# Nanobody swaps against a Chloroflexota DUF664 domain-containing protein

Target sequence: MFLDAIVRLYQYQRESNARVLDTVDEISVTELTAVVVEGQPSIKDTLVHLFSVTQMDVAWWRNRLSGEDAFRIEHLNQDYADANSLRNLWLETDSEIASFINSLNSSDDLERQYTRVTPDGETRTRVLWEMMLHVINHGTQHRSEVAVMLTKLGHSPGDMEIL

Starting nanobody, numbered sequentially: QVQLVESGGGLVQSGDSLRLSCTASGRIYSFFLMGWYRQAPGKRRELVADITDGGRTRYADSVKGRFTISRDNTKDTVYLQMNSLKPEDTAVYYCNAFDDDEDYIYWGKGTQVTVSS

Structure prediction before any mutation:
Amino acid sequence: MFLDAIVRLYQYQRESNARVLDTVDEISVTELTAVVVEGQPSIKDTLVHLFSVTQMDVAWWRNRLSGEDAFRIEHLNQDYADANSLRNLWLETDSEIASFINSLNSSDDLERQYTRVTPDGETRTRVLWEMMLHVINHGTQHRSEVAVMLTKLGHSPGDMEIL
Amino acid sequence: QVQLVESGGGLVQSGDSLRLSCTASGRIYSFFLMGWYRQAPGKRRELVADITDGGRTRYADSVKGRFTISRDNTKDTVYLQMNSLKPEDTAVYYCNAFDDDEDYIYWGKGTQVTVSS
């Protein structure tokens, strides 16, 4: 039940990111890298941020919770000049997410916790399901920003609702 | 506002050593991962080395045995000791850090390293 809900949210993310990337294929490199909305990053910078942070989150899940050494940041500082390079960053990240989700056997796995002590002595605890929901929420925020920018350029990706 | 500030770049001769440092401005943070990337003219930006808050390191093959990454978590500072420098190491070196509490990746503005023969 709870694991099925989490899986459904990640399927939504996959579908929504694919739609955004398909729409990004319709714009020029100039439009991709331009400031479309004053005070906001470009579409390119927003998507690089979104996909790179998501990739780091999966690496964090594997390293801290599963004991795997899964650092996937080799492409975070690339100058992503075109839609194809952005798609490749996402496809790599999506593959890592799928592998991690396939390692989950039950909803009890989602209750796994990590506790650390910060350098100033504060104790911090993270729960896997909260971190996974954070990724979904973060993705919805930035896809909405990108959808607004794409729409201003005349290339609306359409409705990206879960239902 | 977190800013990453690199220092220690410069012009050196082949075979020389340099030590880069990168410090987060402001309060002390607990970055999960800090690292160094480089970009030579006309080339892709590439990983040089990174290090977790627990001290686990990774190096590009081209720098293994010559470069050493280290960090001081009490200062949110990462270091890159670069020994036996070669002209091929000439690049702008960028610091980055992943803040798992803020879910954000920070980049420095870079420091130039030039190795002449």

All structures and binding outcomes here are computer predictions, not measurements.

## CDR1 and its neighbouring loops

Variant 1. The binder's Phe32 (CDR1) rests against target Trp60, Asn63, Arg64 and Phe71. Its Asp103 (CDR3) touches target Val53, hydrogen-bonds to His134 and lies near the like-charged Asp57. What do p.Phe32Tyr and p.Asp103Thr do?

Result: Predicted affinity decreases, and no reliable pose emerges. The added hydroxyl may suit position 32 poorly, but either swap could be responsible.

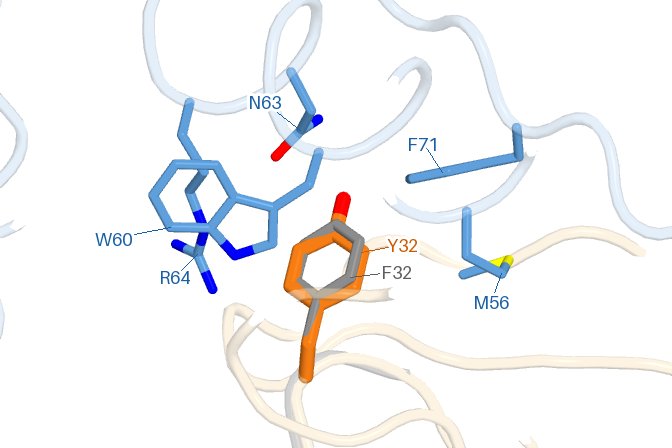
The p.Phe32Tyr swap overlaid on the starting pose, with the old side chain gray, the new one orange, and target residues including Trp60, Asn63 and Phe71 blue. The close-ups each come from a single predicted structure, whose polar contacts are dashed; the description keeps to bonds found in a majority of the models.

Variant 2. Binder Ser30 (CDR1) hydrogen-bonds to target Arg116 and touches Thr118 and Pro119. Binder Asp101 (CDR3) forms salt bridges with target Arg116, Arg124 and Arg126. How does p.Ser30Ala with p.Asp101Ser fare?

Result: The pair lowers predicted affinity and leaves the binder's placement uncertain. Removing both hydroxyl and charge probably loosens the hold on the target's arginine cluster.

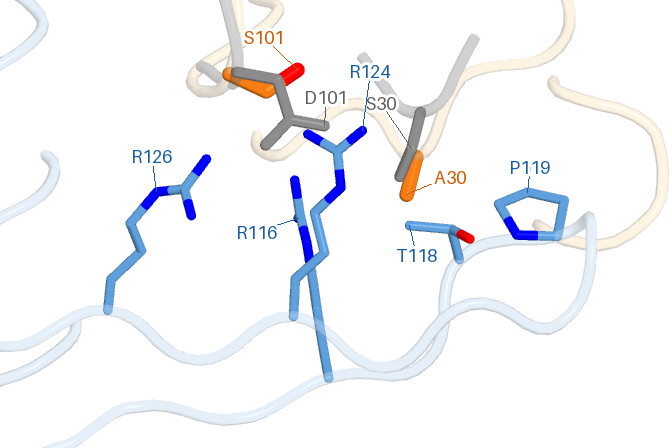
The p.Ser30Ala and p.Asp101Ser swaps beside target Arg116, Arg124 and Arg126.

Variant 3. Binder Phe32 lies against target Trp60 and Phe71, while binder Asp50 (CDR2) has no consistent partner. What follows from p.Phe32Gln and p.Asp50Phe?

Result: Predicted affinity falls, with no dependable structure to inspect. Glutamine may be a poor substitute for aromatic packing, though the bulk added at position 50 could also matter.

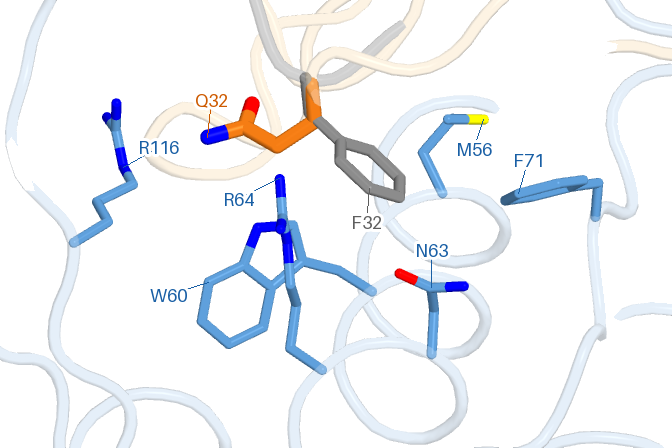
The p.Phe32Gln swap overlaid on the starting pose near target Trp60, Asn63 and Phe71.

Variant 4. Binder Leu33 (CDR1) grazes target Met56, and binder Asp53 (CDR2) forms a salt bridge with target Arg64. What happens with p.Leu33Phe and p.Asp53Trp?

Result: There is a decrease in predicted affinity, and the pose is unresolved. Tryptophan cannot keep the salt bridge, and either new ring might crowd the interface.

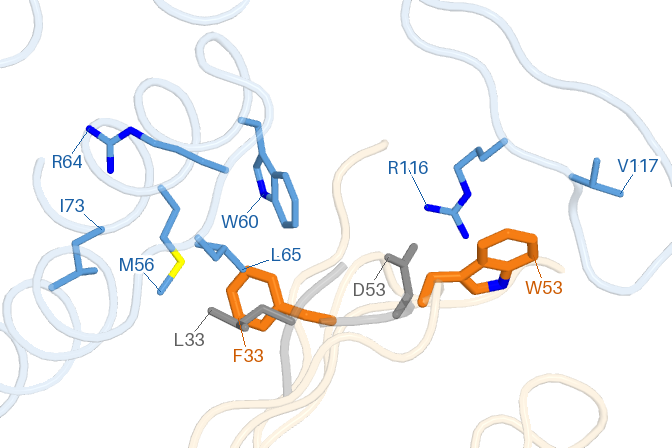
The p.Leu33Phe and p.Asp53Trp swaps with target Met56, Trp60 and Arg64.

Variant 5. Binder Ser30 and Asp103 hydrogen-bond to target Arg116 and His134, respectively. What is the effect of p.Ser30Ile and p.Asp103Ile?

Result: Predicted affinity drops, and the new contacts cannot be assigned. Isoleucine's side chain cannot hydrogen-bond, and its branch near the backbone may fit badly at either site.

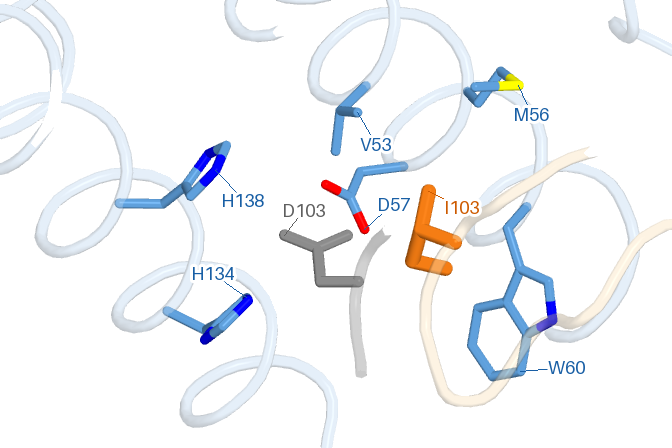
The p.Asp103Ile swap among target Val53, Asp57, His134 and His138.

## The CDR2 and CDR3 contacts

Variant 6. In CDR3, binder Asp100 touches target Trp60 and pairs with Arg116, while binder Asp103 meets target Val53 and His134. How do p.Asp100Leu and p.Asp103Phe perform?

Result: Predicted affinity decreases, without a trustworthy pose. The larger side chains may be hard to accommodate together.

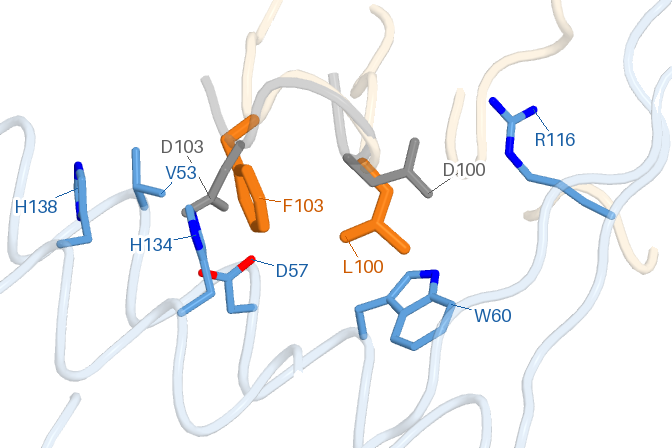
The p.Asp100Leu and p.Asp103Phe swaps near target Val53, Trp60, Arg116 and His134.

Variant 7. In CDR2, binder Asp53 and Arg56 form salt bridges with target Arg64 and Asp69, respectively. What comes of p.Asp53Asn and p.Arg56Asn?

Result: This variant has lower predicted affinity and no settled binding position. Neutral amides cannot replace the charge pairing, a plausible cost that cannot be pinned on either swap alone.

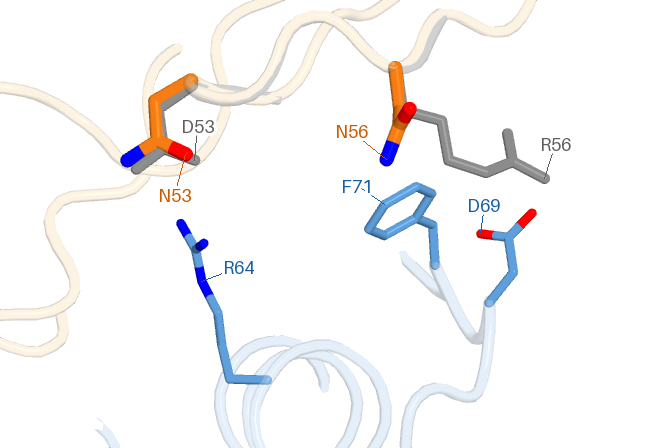
The p.Asp53Asn and p.Arg56Asn swaps overlaid on the starting pose beside target Arg64, Asp69 and Phe71.

Variant 8. Binder Asp53 pairs with target Arg64, and binder Asp103 sits by target Val53, Asp57 and His134. What if p.Asp53Asn accompanies p.Asp103Phe?

Result: Predicted affinity declines, so the starting design remains the running best. With the pose uncertain, a lost salt bridge and an oversized ring are only possible explanations.

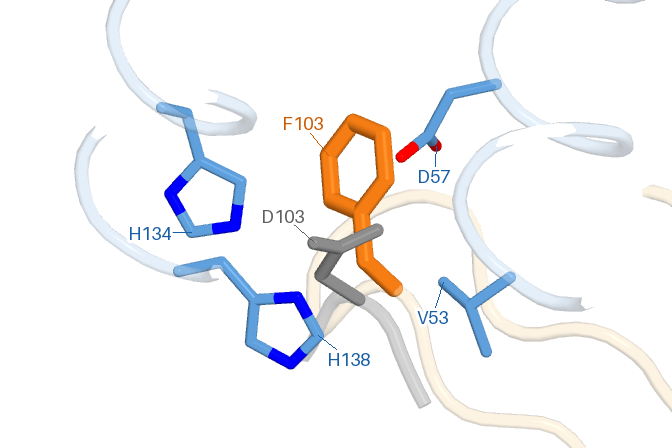
The p.Asp103Phe swap with target Val53, Asp57, His134 and His138.

Variant 9. Binder Gly54 (CDR2) makes no lasting target contact, whereas binder Asp100 meets target Trp60 and Arg116. What do p.Gly54Ser and p.Asp100Pro do?

Result: Predicted affinity increases, and both swaps enter the running best. Ser54 has no regular partner, and Pro100 keeps the Trp60 contact without the salt bridge. Binder Tyr29 now touches target Thr118, binder Phe98 reaches target Asp57, and framework Arg44 pairs with target Asp79. Binder Ser30 and Arg58 lose their packing against target Pro119 and Phe71, respectively. Proline may stiffen CDR3 in a useful shape, although its effect is not isolated.

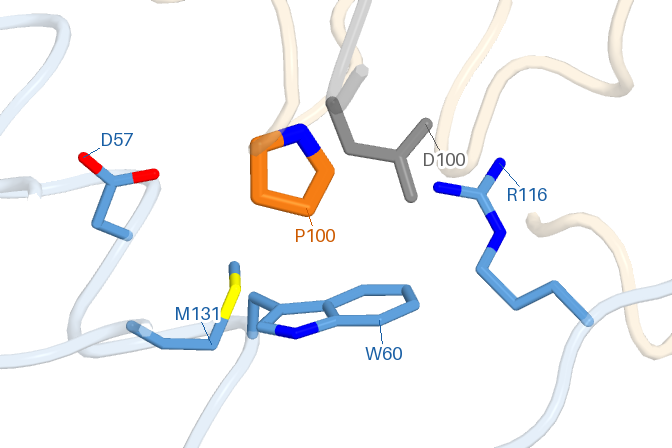
The p.Asp100Pro swap beside target Asp57, Trp60, Arg116 and Met131.

Variant 10. Binder Ile28 (CDR1) leans on target Pro119, and binder Pro100 on target Trp60. How does p.Ile28Leu with p.Pro100Asn compare?

Result: Predicted affinity decreases, and neither swap is kept. Leu28 shifts to target Asp120, while Asn100 stays on Trp60. Binder Arg58 regains target Phe71, but target Arg116 loses a backbone hydrogen bond with binder Ser30 and a salt bridge with binder Asp99. Binder Asp103 also leaves target His138. These scattered losses fit the idea that proline organizes the loop.

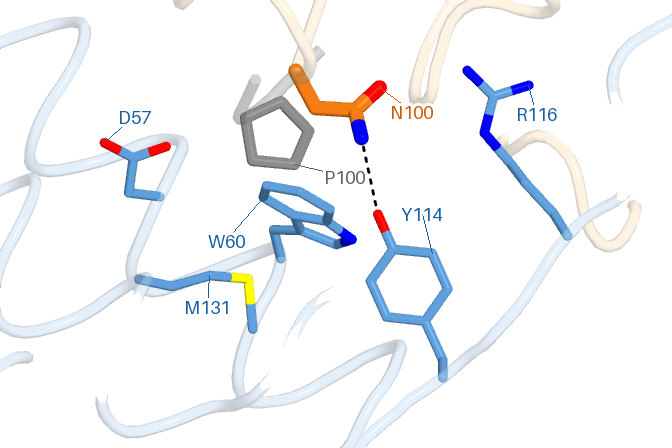
The p.Pro100Asn swap near target Asp57, Trp60 and Arg116.

Variant 11. Binder Phe98 (CDR3) lies against target Met56 and Asp57. Binder Asp103 contacts target Val53, His134 and His138, close to Asp57's negative charge. What follows from p.Phe98His and p.Asp103Ser?

Result: Predicted affinity is essentially unchanged, and the running best stands. Both new residues hydrogen-bond to target Asp57. His98 retains the old packing, and Ser103 keeps the histidine contacts but not Val53. Binder Tyr37 and Ile105 lose target Ile73, which may offset the new bonds and the relief of repulsion.

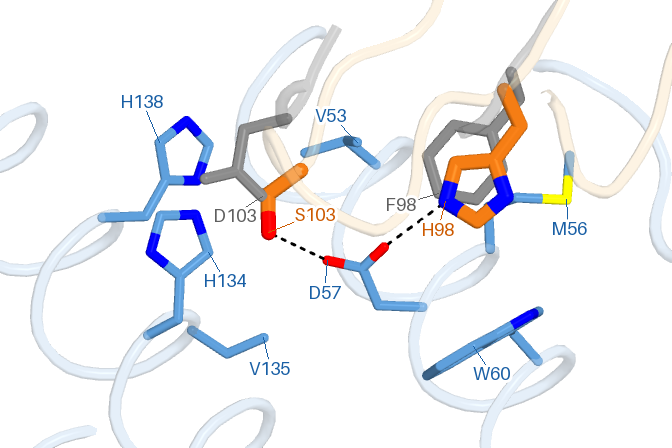
The p.Phe98His and p.Asp103Ser swaps among target Met56, Asp57, His134 and His138.

## The target's loops and adjoining helices

Variant 12. Binder Tyr29 (CDR1) contacts target Thr118 and Arg124, while binder Thr52 (CDR2) only brushes target Asp69. What happens with p.Tyr29Ser and p.Thr52Leu?

Result: Predicted affinity rises, and both swaps carry forward. Ser29 merely skims target Pro119 and Arg124, but Leu52 settles against target Asp69 and Phe71. Binder Phe32 adds target Ala59, and binder Asp101 gains packing against target Arg126 and a backbone hydrogen bond to His134. Target Arg116 loses its links to the binder's Ser30 backbone and Asp99. Leucine's larger nonpolar surface may explain the gain, though a smaller residue 29 could also help.

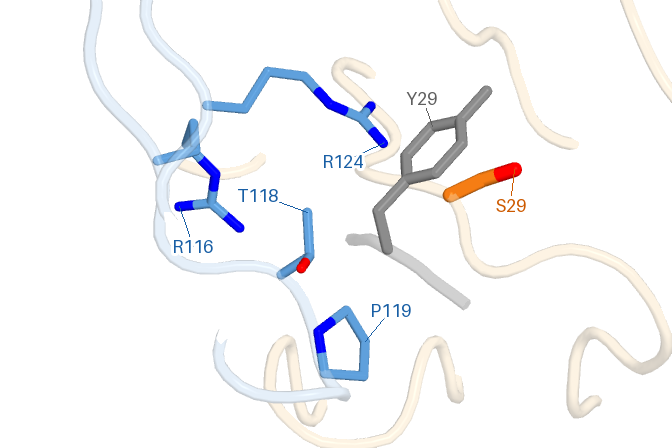
The p.Tyr29Ser swap beside target Thr118, Pro119 and Arg124.

Variant 13. Binder Arg56 forms a salt bridge with target Asp69. Binder Asp103 still sits among target Val53, His134 and His138, near Asp57. What is the effect of p.Arg56Ile and p.Asp103Leu?

Result: An increase in predicted affinity makes this the running best. Ile56 still touches target Asp69, and Leu103 nestles among target Val53, Asp57, His134, Val135 and His138. Framework Tyr37 gains target Leu76, while binder Asp101 loses its salt bridge to target Arg124 and its packing against Arg126.

Leucine probably fills this site while removing charge repulsion. Threonine, isoleucine and phenylalanine also remove the charge, so their earlier setbacks may reflect shape or the accompanying swaps.

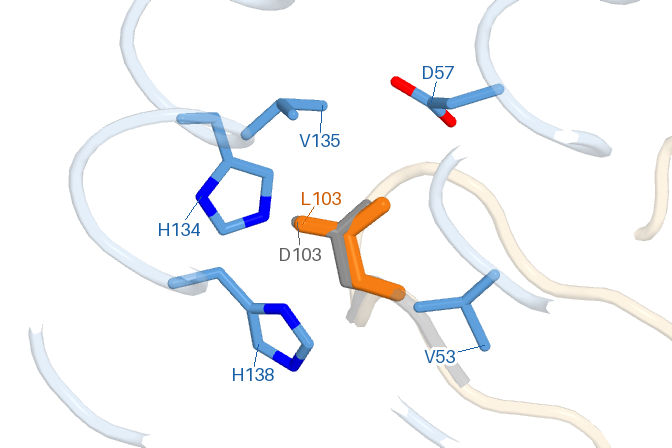
The p.Asp103Leu swap among target Val53, Asp57, His134, Val135 and His138.

Variant 14. Binder Phe32 now contacts target Ala59, Trp60 and Asn63, and binder Arg58 (CDR2) lies along target Phe71. How do p.Phe32Leu and p.Arg58Asn fare?

Result: Predicted affinity falls, and the pair is dropped. Leu32 retains only Trp60, and Asn58 scarcely reaches Phe71. Binder Ser30 shifts its packing from target Arg116 to Thr118, and binder Leu103 leaves target Asp57. Binder Pro100 and Asp101 pick up target Arg116 and Arg124, respectively, but the smaller side chains seem to give up too much surface.

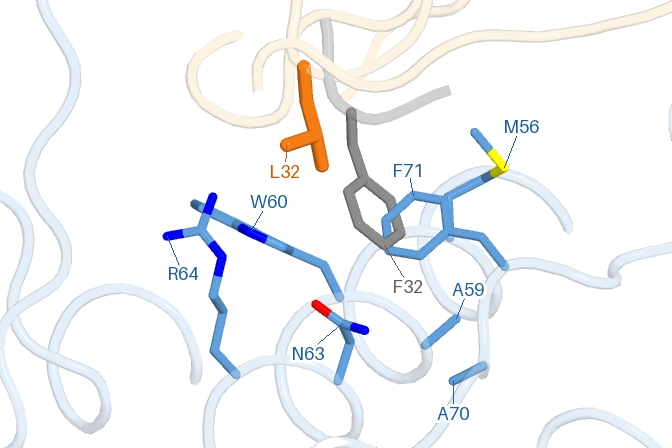
The p.Phe32Leu swap with target Ala59, Trp60, Asn63 and Phe71.

Variant 15. Binder Ser30 touches and hydrogen-bonds to target Arg116, and binder Asp50 now rests on target Phe71. What comes of p.Ser30Lys and p.Asp50Asn?

Result: Predicted affinity decreases sharply, and neither swap is kept. Lys30 makes a backbone hydrogen bond to target Arg116 and touches Pro119. Asn50 leaves Phe71 and only grazes target Ile73, while binder Asp101 regains target Arg124. These modest changes do not explain so large a drop, though adding positive charge and removing negative charge may be costly against this arginine-bearing surface.

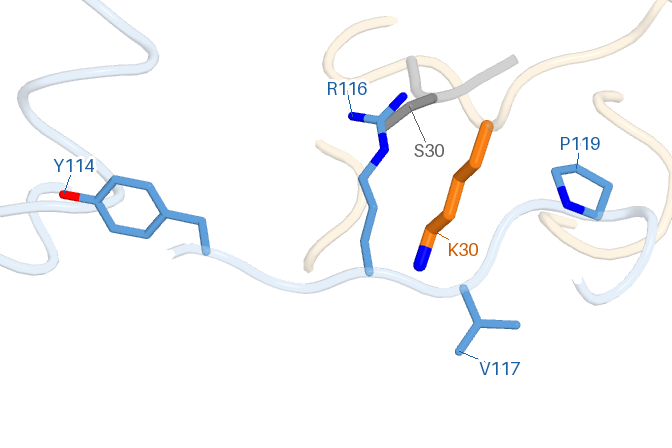
The p.Ser30Lys swap near target Tyr114, Arg116 and Pro119.

## The whole interface

Variant 13 is the overall best, combining p.Tyr29Ser, p.Thr52Leu, p.Gly54Ser, p.Arg56Ile, p.Asp100Pro and p.Asp103Leu. Its predicted affinity is far above the starting design's, and its interface is modelled with moderate confidence.

Final sequence: QVQLVESGGGLVQSGDSLRLSCTASGRISSFFLMGWYRQAPGKRRELVADILDSGITRYADSVKGRFTISRDNTKDTVYLQMNSLKPEDTAVYYCNAFDPDELYIYWGKGTQVTVSS

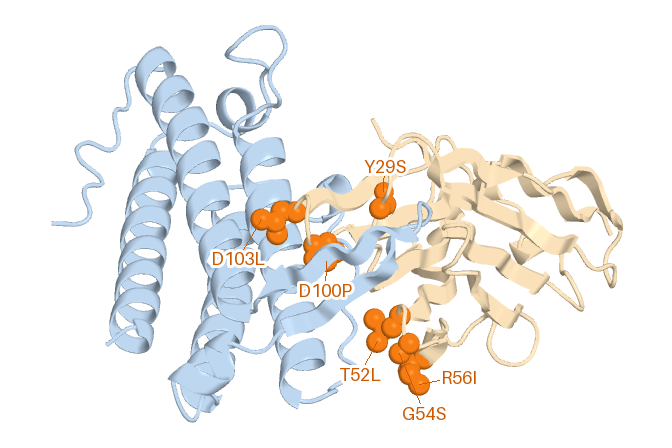
The final complex, with the target pale blue, the binder pale orange and side chains that differ from the start shown as orange spheres.

Because every variant carries paired swaps, preferences at single positions remain inferences. In CDR3, the predictions favor proline at 100 against target Trp60 and leucine at 103 between target Val53 and His134, with binder Phe98 and Ile105 packing nearby. They favor phenylalanine at 32, also against Trp60, and aliphatic side chains at 52 and 56, which join binder Asp50 and Arg58 on the target's Asp69–Phe71 loop. Framework Tyr37 and Trp107 cover target Leu76, and framework Arg44 pairs with target Asp79, though none of these is varied.

Around that packing, the predictions favor a small polar serine at 30 and an acid at 101 facing the target's Arg116 cluster, plus an acid at 53 for target Arg64. They argue against neutralizing those acids, replacing binder Phe32, putting a large ring at 103, or placing a bulky or positive side chain at 30.